A phenylalanine near the target's C-terminus lies in the middle of this binding site, surrounded by nonpolar side chains from a 63-residue minibinder. The target is a bacterial glycoside hydrolase family 19 catalytic domain-containing protein.

Target sequence: MSEDALIAIMAKGDSSTIKIYLALLKTALTKYQISTPLRVAHFLAQVGHESLSFRYTRELASGAAYEGRKDLGNTQKGDGIRFKGRGLIQITGRDNYAKYGTYAKLDLLKKGNEELIANTSKYALDVALWFWDSRKLNSHADADDLRAITRRVNGGYNGLDDRKDYLDRAKFFLLS

Starting binder sequence: MSEVEKNPLYQALRKAVREKKGFELSPSSFDLDDKEQLARVFRKADANGFDLSSFPEYREALK

Predicted starting complex, target first:
Amino acid sequence: MSEDALIAIMAKGDSSTIKIYLALLKTALTKYQISTPLRVAHFLAQVGHESLSFRYTRELASGAAYEGRKDLGNTQKGDGIRFKGRGLIQITGRDNYAKYGTYAKLDLLKKGNEELIANTSKYALDVALWFWDSRKLNSHADADDLRAITRRVNGGYNGLDDRKDYLDRAKFFLLS
Amino acid sequence: MSEVEKNPLYQALRKAVREKKGFELSPSSFDLDDKEQLARVFRKADANGFDLSSFPEYREALK
Repeated sequence: MSEDALIAIMAKGDSSTIKIYLALLKTALTKYQISTPLRVAHFLAQVGHESLSFRYTRELASGAAYEGRKDLGNTQKGDGIRFKGRGLIQITGRDNYAKYGTYAKLDLLKKGNEELIANTSKYALDVALWFWDSRKLNSHADADDLRAITRRVNGGYNGLDDRKDYLDRAKFFLLS
Repeated sequence: MSEVEKNPLYQALRKAVREKKGFELSPSSFDLDDKEQLARVFRKADANGFDLSSFPEYREALK
């Protein structure tokens, strides 16, 4: 994947940030078997939408709305704010932070450590790849099933048209 | 129909991509207000051997 291709796909991003993620992607995609142009295109479509072309690794809202969400494991006081969406794919909730932390050998439940997956580009990308892999999204990418992937990333179809715009750019630059 | 969808160069490229690669080039891939982005699209089209040289803006971007 060329620099021109990633800059063109990430149409709302800035080139210096995109270059940082390009360098990280060159080794990281193979680790998670995102090795076909179609798999790469679908992965980039989801993170492109969720991060606004790599610009944001942290949701803008406070996370207070996630307080007490049992489906997120947010059962301790302050969990909504502490475990708001972070990383390129906006992973949310105590349970996801704990699972990724165990995988990455990071104590993400320690106060202040939740920020590591937002303020460190390597981890902001790696948590997105971990999420993608743990949800088994490669098979849906092979089927070119944007709706199935979106439901698994978003829990619904929020921003589906924008994700399709990213996917179409990625297909043009990576498959043609 | 958007301004992009009416653009003859976009229409020619969309047709070429559909016929040779089997997918649809979205209007969102063809930003008339972003010359650098259009140049990236045209370089990719040229690398794929799509013959769009009848369009002056295509020729100019590839210089």

All structures and binding changes here are computed predictions, not laboratory observations.

That phenylalanine is Phe172. The site comprises target residues 164 to 176, a helix and its short tail, along with target Asp4, Ile7, Ala8 and Ala11. Every other residue named belongs to the binder, which meets the site with two helices and the loop between them. Each step makes one substitution in the working design, the best so far, and is judged against it.

## Step 1: Lys44→Arg

Problem: What follows from Lys44→Arg in the binder's second helix?

Solution: The modelled interface improves. Both side chains lie against target Phe172 and Phe173. Lysine hydrogen-bonds to the backbone of Phe173 and Ser176, whereas arginine reaches that of Phe172, Phe173 and Leu175. Its broad guanidinium group probably suits the carbonyls exposed where the target helix ends. Arg44 is carried forward.

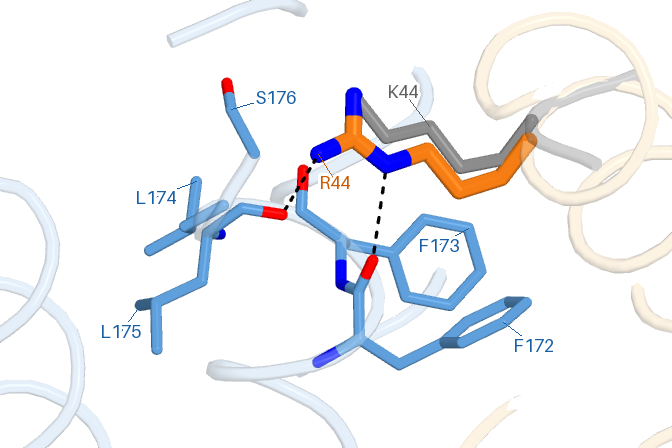
Lys44→Arg, with the old side chain gray, the new one orange and target residues Phe172 through Ser176 blue. These views use one predicted model apiece and draw its polar contacts as dashes; only those that persist from model to model count as bonds in the text.

## Step 2: Arg40→Ala

Problem: How does Arg40→Ala, in the same helix, fare?

Solution: Predicted affinity is much lower. Arginine forms a salt bridge with target Asp4 and rests against Ile7, Ala8 and Phe173. Alanine touches only Asp4 and Phe173, and binder Gln37 loses its hydrogen bond to Ala8. Both reach and charge appear useful, so Arg40 stays.

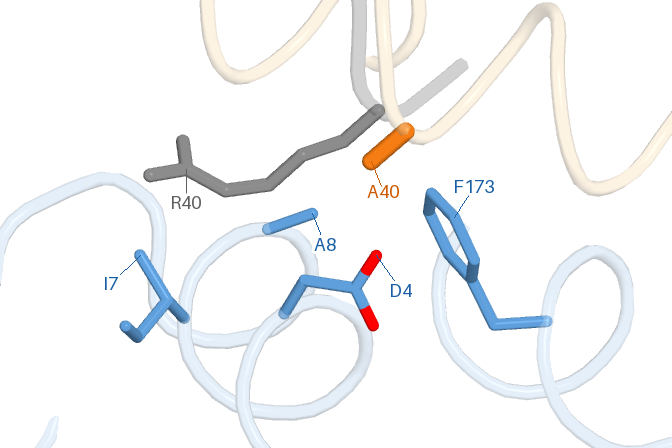
Arg40→Ala beside target Asp4, Ile7, Ala8 and Phe173.

## Step 3: Asn48→Trp

Problem: Farther along the second helix, what does Asn48→Trp do?

Solution: It underperforms in silico. Like asparagine, tryptophan only grazes target Phe172, Leu175 and Ser176, and binder Lys21 loses contact with Ser176. The large ring apparently finds no surface to cover. Asn48 remains.

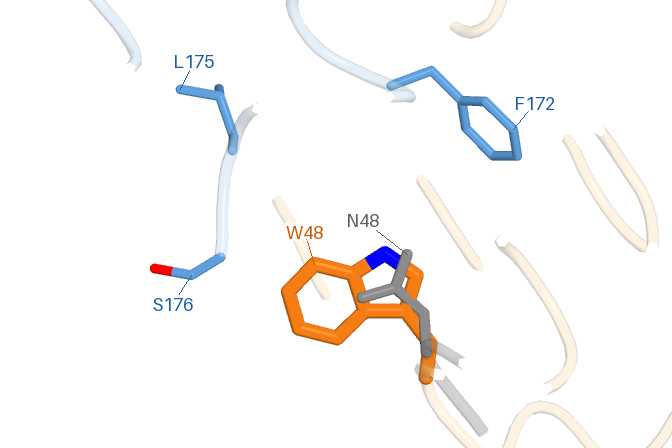
Asn48→Trp near target Phe172, Leu175 and Ser176.

## Step 4: Lys21→Leu

Problem: What is the effect of Lys21→Leu in the binder's first helix?

Solution: The predicted effect is positive. Lysine touches only target Ser176, while leucine also meets Leu175, plausibly a better match for a nonpolar side chain. Binder Phe23 and Ser26 gain contact with Asp168, although the loop loses contacts with Arg169. Leu21 joins the working design.

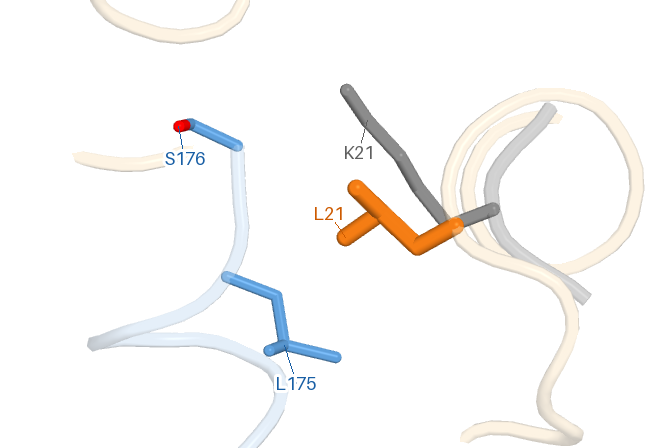
Lys21→Leu with target Leu175 and Ser176.

## Step 5: Phe23→Asn

Problem: In the binder's connecting loop, what comes of Phe23→Asn?

Solution: Predicted binding is reduced. Phenylalanine spans target Asp168, Lys171, Phe172 and Leu175. Asparagine still touches Lys171 and hydrogen-bonds to the Asp168 backbone, but leaves Phe172 and Leu175. The new bond seems not to repay the lost nonpolar surface, and the substitution is dropped.

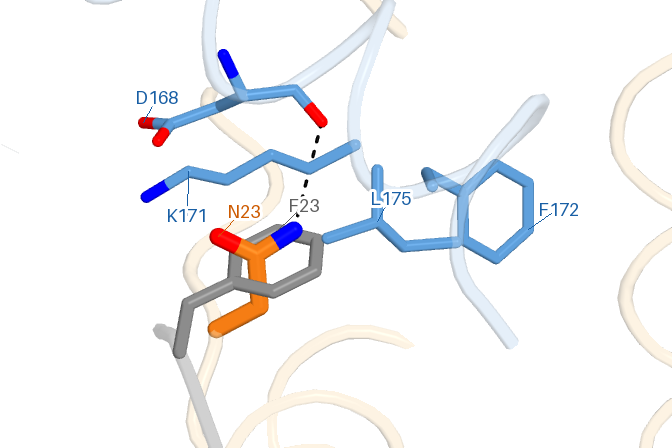
Phe23→Asn among target Asp168, Lys171, Phe172 and Leu175.

## Step 6: Leu13→Ile

Problem: Leu13→Ile exchanges isomers in the first helix. What happens?

Solution: The modelled interface deteriorates sharply. Either residue contacts target Phe172; elsewhere, binder Phe23 loses Leu175 and Ser29 gains Arg169. These shifts hardly explain so large a drop, though branching next to the backbone may fit this helix poorly. Leu13 is retained.

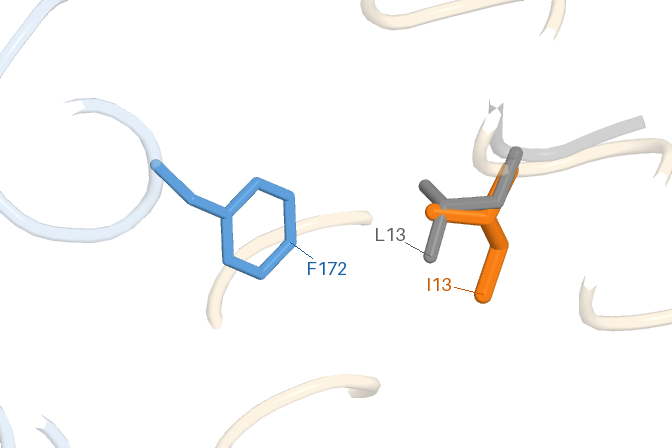
Leu13→Ile next to target Phe172.

## Step 7: Glu24→Arg

Problem: How does reversing a loop charge with Glu24→Arg turn out?

Solution: The predicted effect is strongly negative. Glutamate sits at the fringe of target Lys164 and Asp168, while arginine forms a salt bridge with Asp168. The contacts do not account for the loss; a positive charge near Lys164 is one possible cause. Glu24 stays.

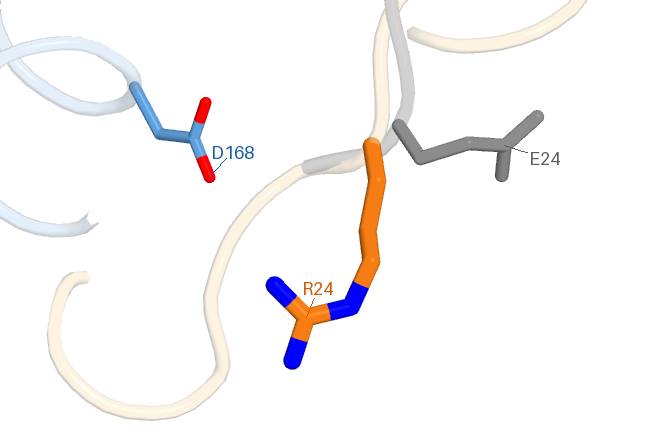
Glu24→Arg with target Asp168.

## Step 8: Gln37→Arg

Problem: What results from Gln37→Arg in the second helix?

Solution: Predicted affinity is lower. Glutamine lies against target Ala8 and hydrogen-bonds to its backbone. Arginine gives up both interactions and approaches target Arg169, where like charges probably repel. The working design keeps Gln37.

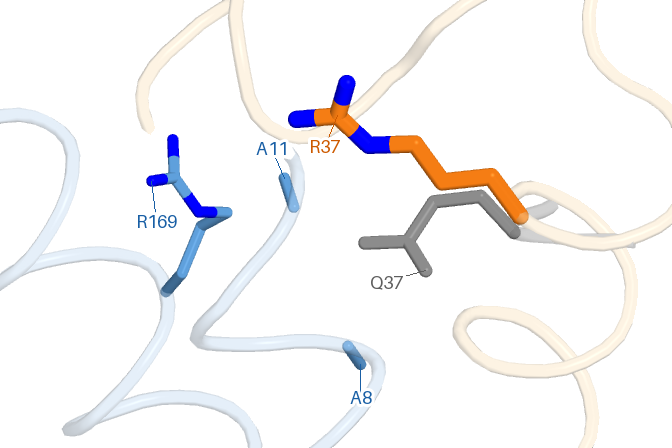
Gln37→Arg near target Ala8, Ala11 and Arg169.

## Step 9: Phe50→Leu

Problem: Beyond the second helix, what does the loop substitution Phe50→Leu bring?

Solution: The modelled interface deteriorates. Phenylalanine only brushes target Phe172, and leucine makes no lasting target contact. Binder Leu13, Leu21 and Phe23 also lose contacts, suggesting that the ring helps hold other interface residues in place. Phe50 remains.

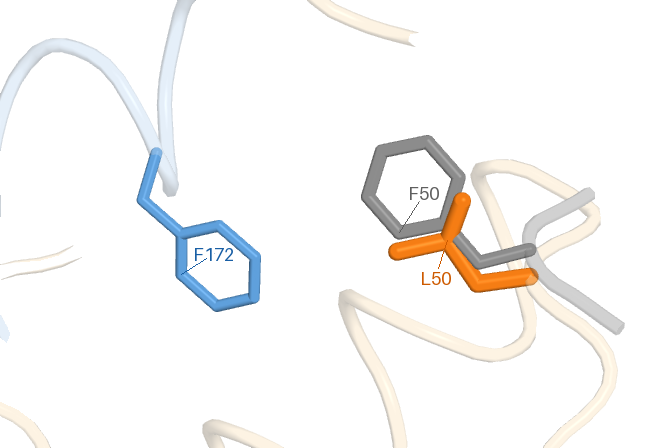
Phe50→Leu with target Phe172.

## Step 10: Arg44→Ala

Problem: How does Arg44→Ala in the second helix compare with the working design?

Solution: Predicted binding is greatly reduced. Alanine still touches target Phe172 and Phe173, but its methyl group cannot make arginine's hydrogen bonds to the target backbone. Together with the lysine comparison, this points to those bonds as the position's main contribution. Arg44 is kept.

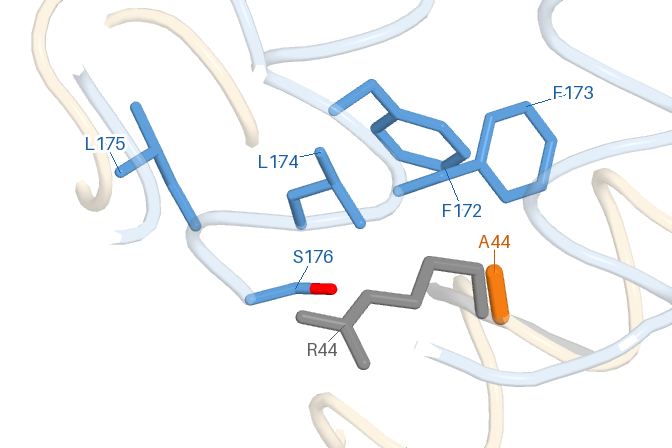
Arg44→Ala beside target Phe172 through Ser176.

## Step 11: Ser26→His

Problem: What happens with Ser26→His in the connecting loop?

Solution: It underperforms badly in silico. Histidine, like serine, hydrogen-bonds to target Asp165 and touches Asp168, although binder Leu21 loses Leu175. The contacts leave the size of the penalty unexplained, but a ring may crowd the loop. Ser26 stays.

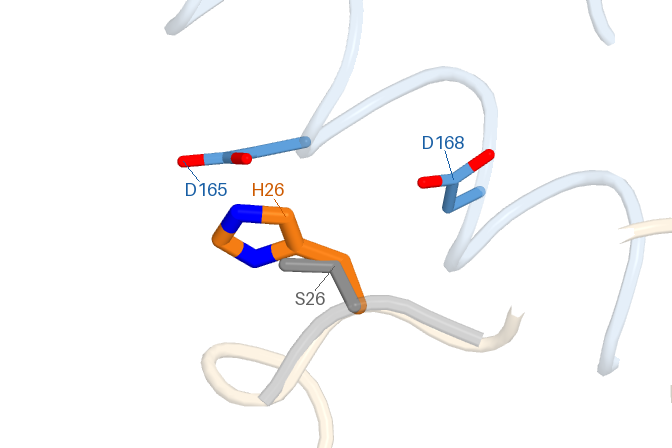
Ser26→His with target Asp165 and Asp168.

## Step 12: Phe23→Trp

Problem: Phe23→Trp enlarges an aromatic side chain in the loop. What is the result?

Solution: Predicted binding is essentially unchanged. Tryptophan retains target Asp168, Lys171 and Phe172 but not Leu175. The loop gains hydrogen bonds to Lys164, while binder Ser26 loses its bond to Asp165 and Leu25 leaves Phe172. Gains and losses seem to cancel, and the substitution is not adopted.

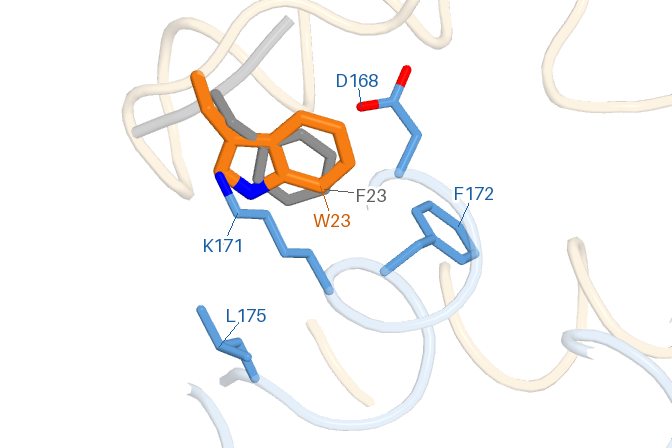
Phe23→Trp among target Asp168, Lys171, Phe172 and Leu175.

## Step 13: Glu24→Asn

Problem: What does neutralizing a loop charge with Glu24→Asn do?

Solution: The predicted effect is negative. Neither residue does more than skim target Lys164 and Asp168, though binder Phe23 loses Leu175. Since arginine also does worse here, glutamate's negative charge may help, perhaps by attracting Lys164 from a distance. Glu24 is retained.

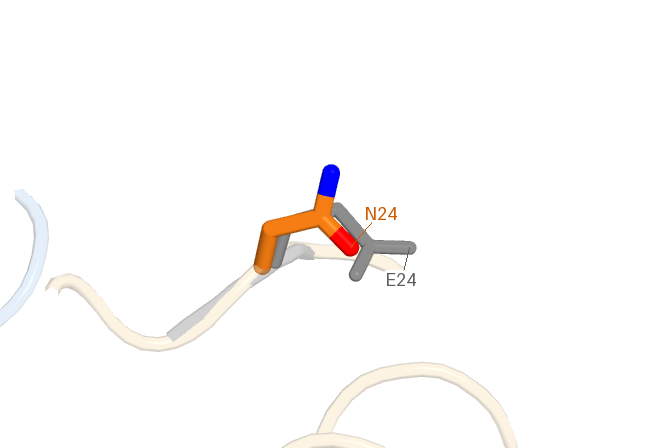
A close view of Glu24→Asn, with no target residue near enough to be drawn.

## Step 14: Leu13→Met

Problem: How does the unbranched side chain of Leu13→Met fare in the first helix?

Solution: Predicted affinity is far lower. Leucine sits against target Phe172, which methionine scarcely reaches. Binder Leu21 and Phe23 both lose Leu175, while Arg44 and Asn48 gain hydrogen bonds to Ser176. Taken with isoleucine, this suggests that leucine's particular shape matters. Leu13 stays.

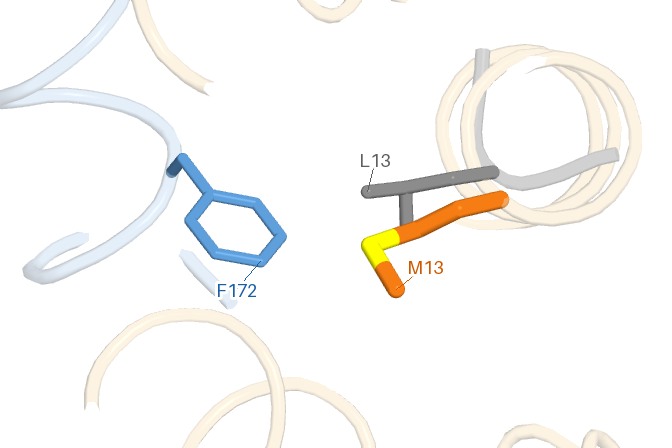
Leu13→Met next to target Phe172.

## Step 15: Leu21→Thr

Problem: Also in the first helix, what follows from Leu21→Thr?

Solution: The variant underperforms in silico. Threonine keeps leucine's contact with target Ser176 but loses Leu175, and binder Arg44 no longer bonds to the Leu175 backbone. As with lysine, a more polar residue appears less suited to this patch. Leu21 remains.

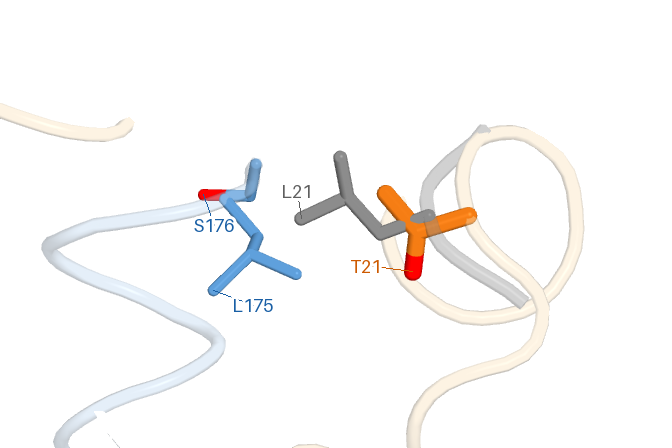
Leu21→Thr with target Leu175 and Ser176.

## Step 16: Val17→Phe

Problem: Val17→Phe adds a ring to the first helix. How does the design respond?

Solution: The modelled interface deteriorates severely. Valine touches only target Phe172, whereas phenylalanine also reaches Asp168 and Lys171. However, binder Leu13, Phe23 and Leu25 all lose Phe172, so the ring probably displaces its neighbours from the centre of the site. Val17 is kept.

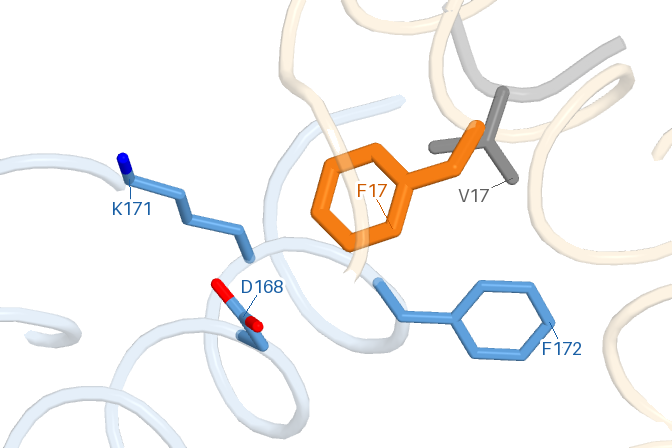
Val17→Phe beside target Asp168, Lys171 and Phe172.

## Step 17: Ser29→Asp

Problem: What is the outcome of Ser29→Asp in the connecting loop?

Solution: Predicted binding is sharply reduced. Serine has only marginal contact with target Asp165, Asp168 and Arg169. Aspartate forms a salt bridge with Arg169, but binder Leu13 loses Phe172, Ser26 loses Asp168 and Val41 loses Phe173. Repulsion from the target's nearby aspartates may shift the binder. Ser29 stays.

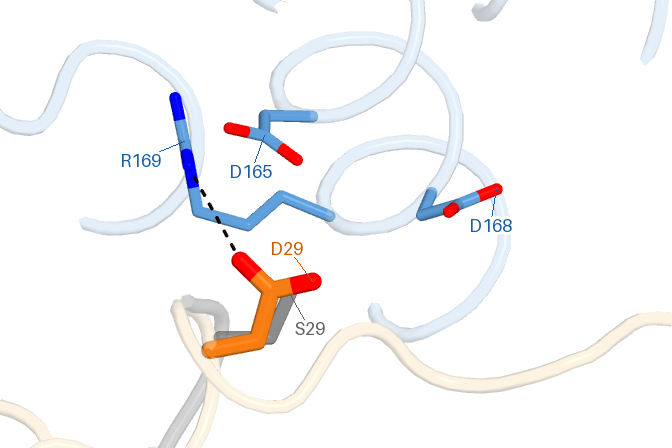
Ser29→Asp near target Asp165, Asp168 and Arg169.

## Step 18: Leu21→Trp

Problem: What does Leu21→Trp do in the first helix?

Solution: Predicted affinity is about the same. Tryptophan keeps contact with target Leu175, adds Phe172 and now engages Ser176 through a hydrogen bond to its backbone. A nonpolar side chain that reaches Leu175 seems sufficient, with no clear reward for extra bulk. The working design keeps Leu21.

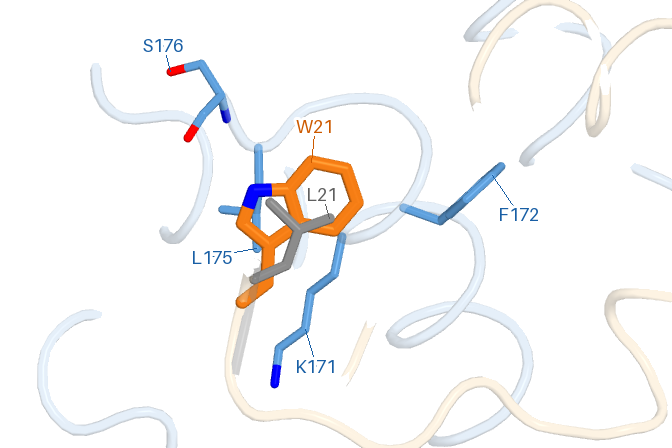
Leu21→Trp with target Lys171, Phe172, Leu175 and Ser176.

## Step 19: Phe23→Tyr

Problem: How does adding a hydroxyl in the loop, through Phe23→Tyr, turn out?

Solution: It outperforms the working design in silico. The ring still lies against target Asp168 and Lys171, and trades nonpolar contact with Phe172 and Leu175 for hydrogen bonds to the backbone of Asp168 and Phe172. Binder Leu21 gains Phe172, Leu25 moves from Phe172 to Asp168, and the Glu24 backbone bonds to Lys164. Tyrosine plausibly combines the backbone bonding seen with asparagine and the aromatic surface of phenylalanine or tryptophan. Tyr23 is adopted.

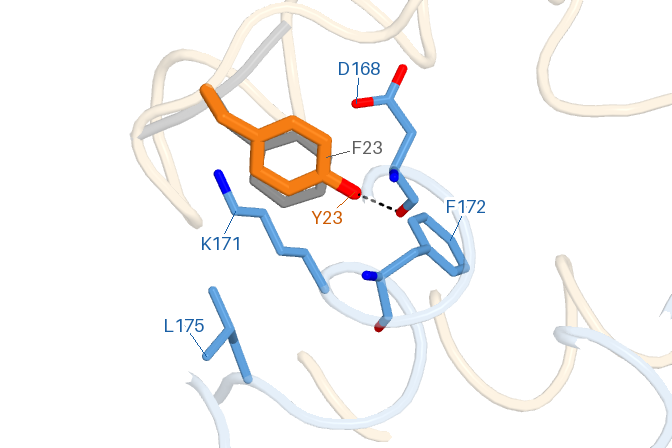
Phe23→Tyr among target Asp168, Lys171, Phe172 and Leu175.

## The resulting design

The best design overall is Lys21→Leu/Phe23→Tyr/Lys44→Arg. Its predicted binding is greatly improved over the start, and its interface is modelled with confidence.

Final binder sequence: MSEVEKNPLYQALRKAVREKLGYELSPSSFDLDDKEQLARVFRRADANGFDLSSFPEYREALK

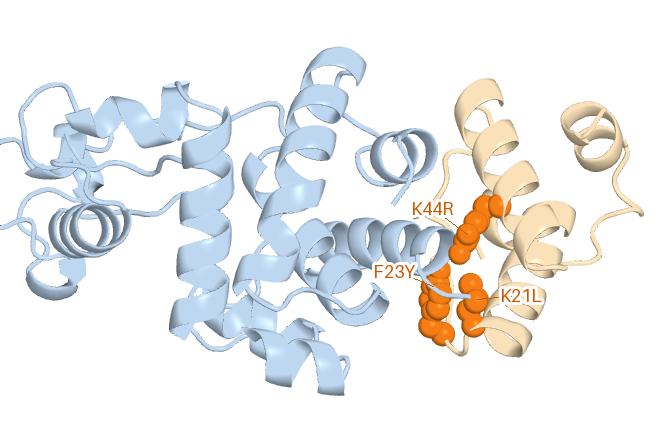
The whole final complex, with the target pale blue, the binder pale orange and the side chains that differ from the start as orange spheres.

## What this target wants from a binder

The predictions favor a closely fitted nonpolar cradle around target Phe172 and Phe173, supplied here by binder Leu13, Val17, Leu21, Phe30, Val41 and Phe50. Leucine at 13 and valine at 17 do much better than the alternatives tried. Position 21 is more tolerant, accepting leucine or tryptophan against target Leu175.

Around that core, they favor hydrogen bonds to the target backbone, from arginine at binder position 44, tyrosine at 23 and glutamine at 37, along with an arginine at 40 that pairs with target Asp4. In the binder's loop, they prefer glutamate at 24 and small, neutral serines at 26 and 29.

The changes to avoid, by these predictions, are shortening Arg40 or Arg44 to alanine, removing the ring at 23 or 50, adding bulk at 17, 26 or 48, and placing a positive charge beside target Arg169. A new salt bridge is no guarantee of progress: those made from binder positions 24 and 29 both come with much lower predicted affinity, so each added contact needs weighing against the surrounding charges and the packing it may disturb.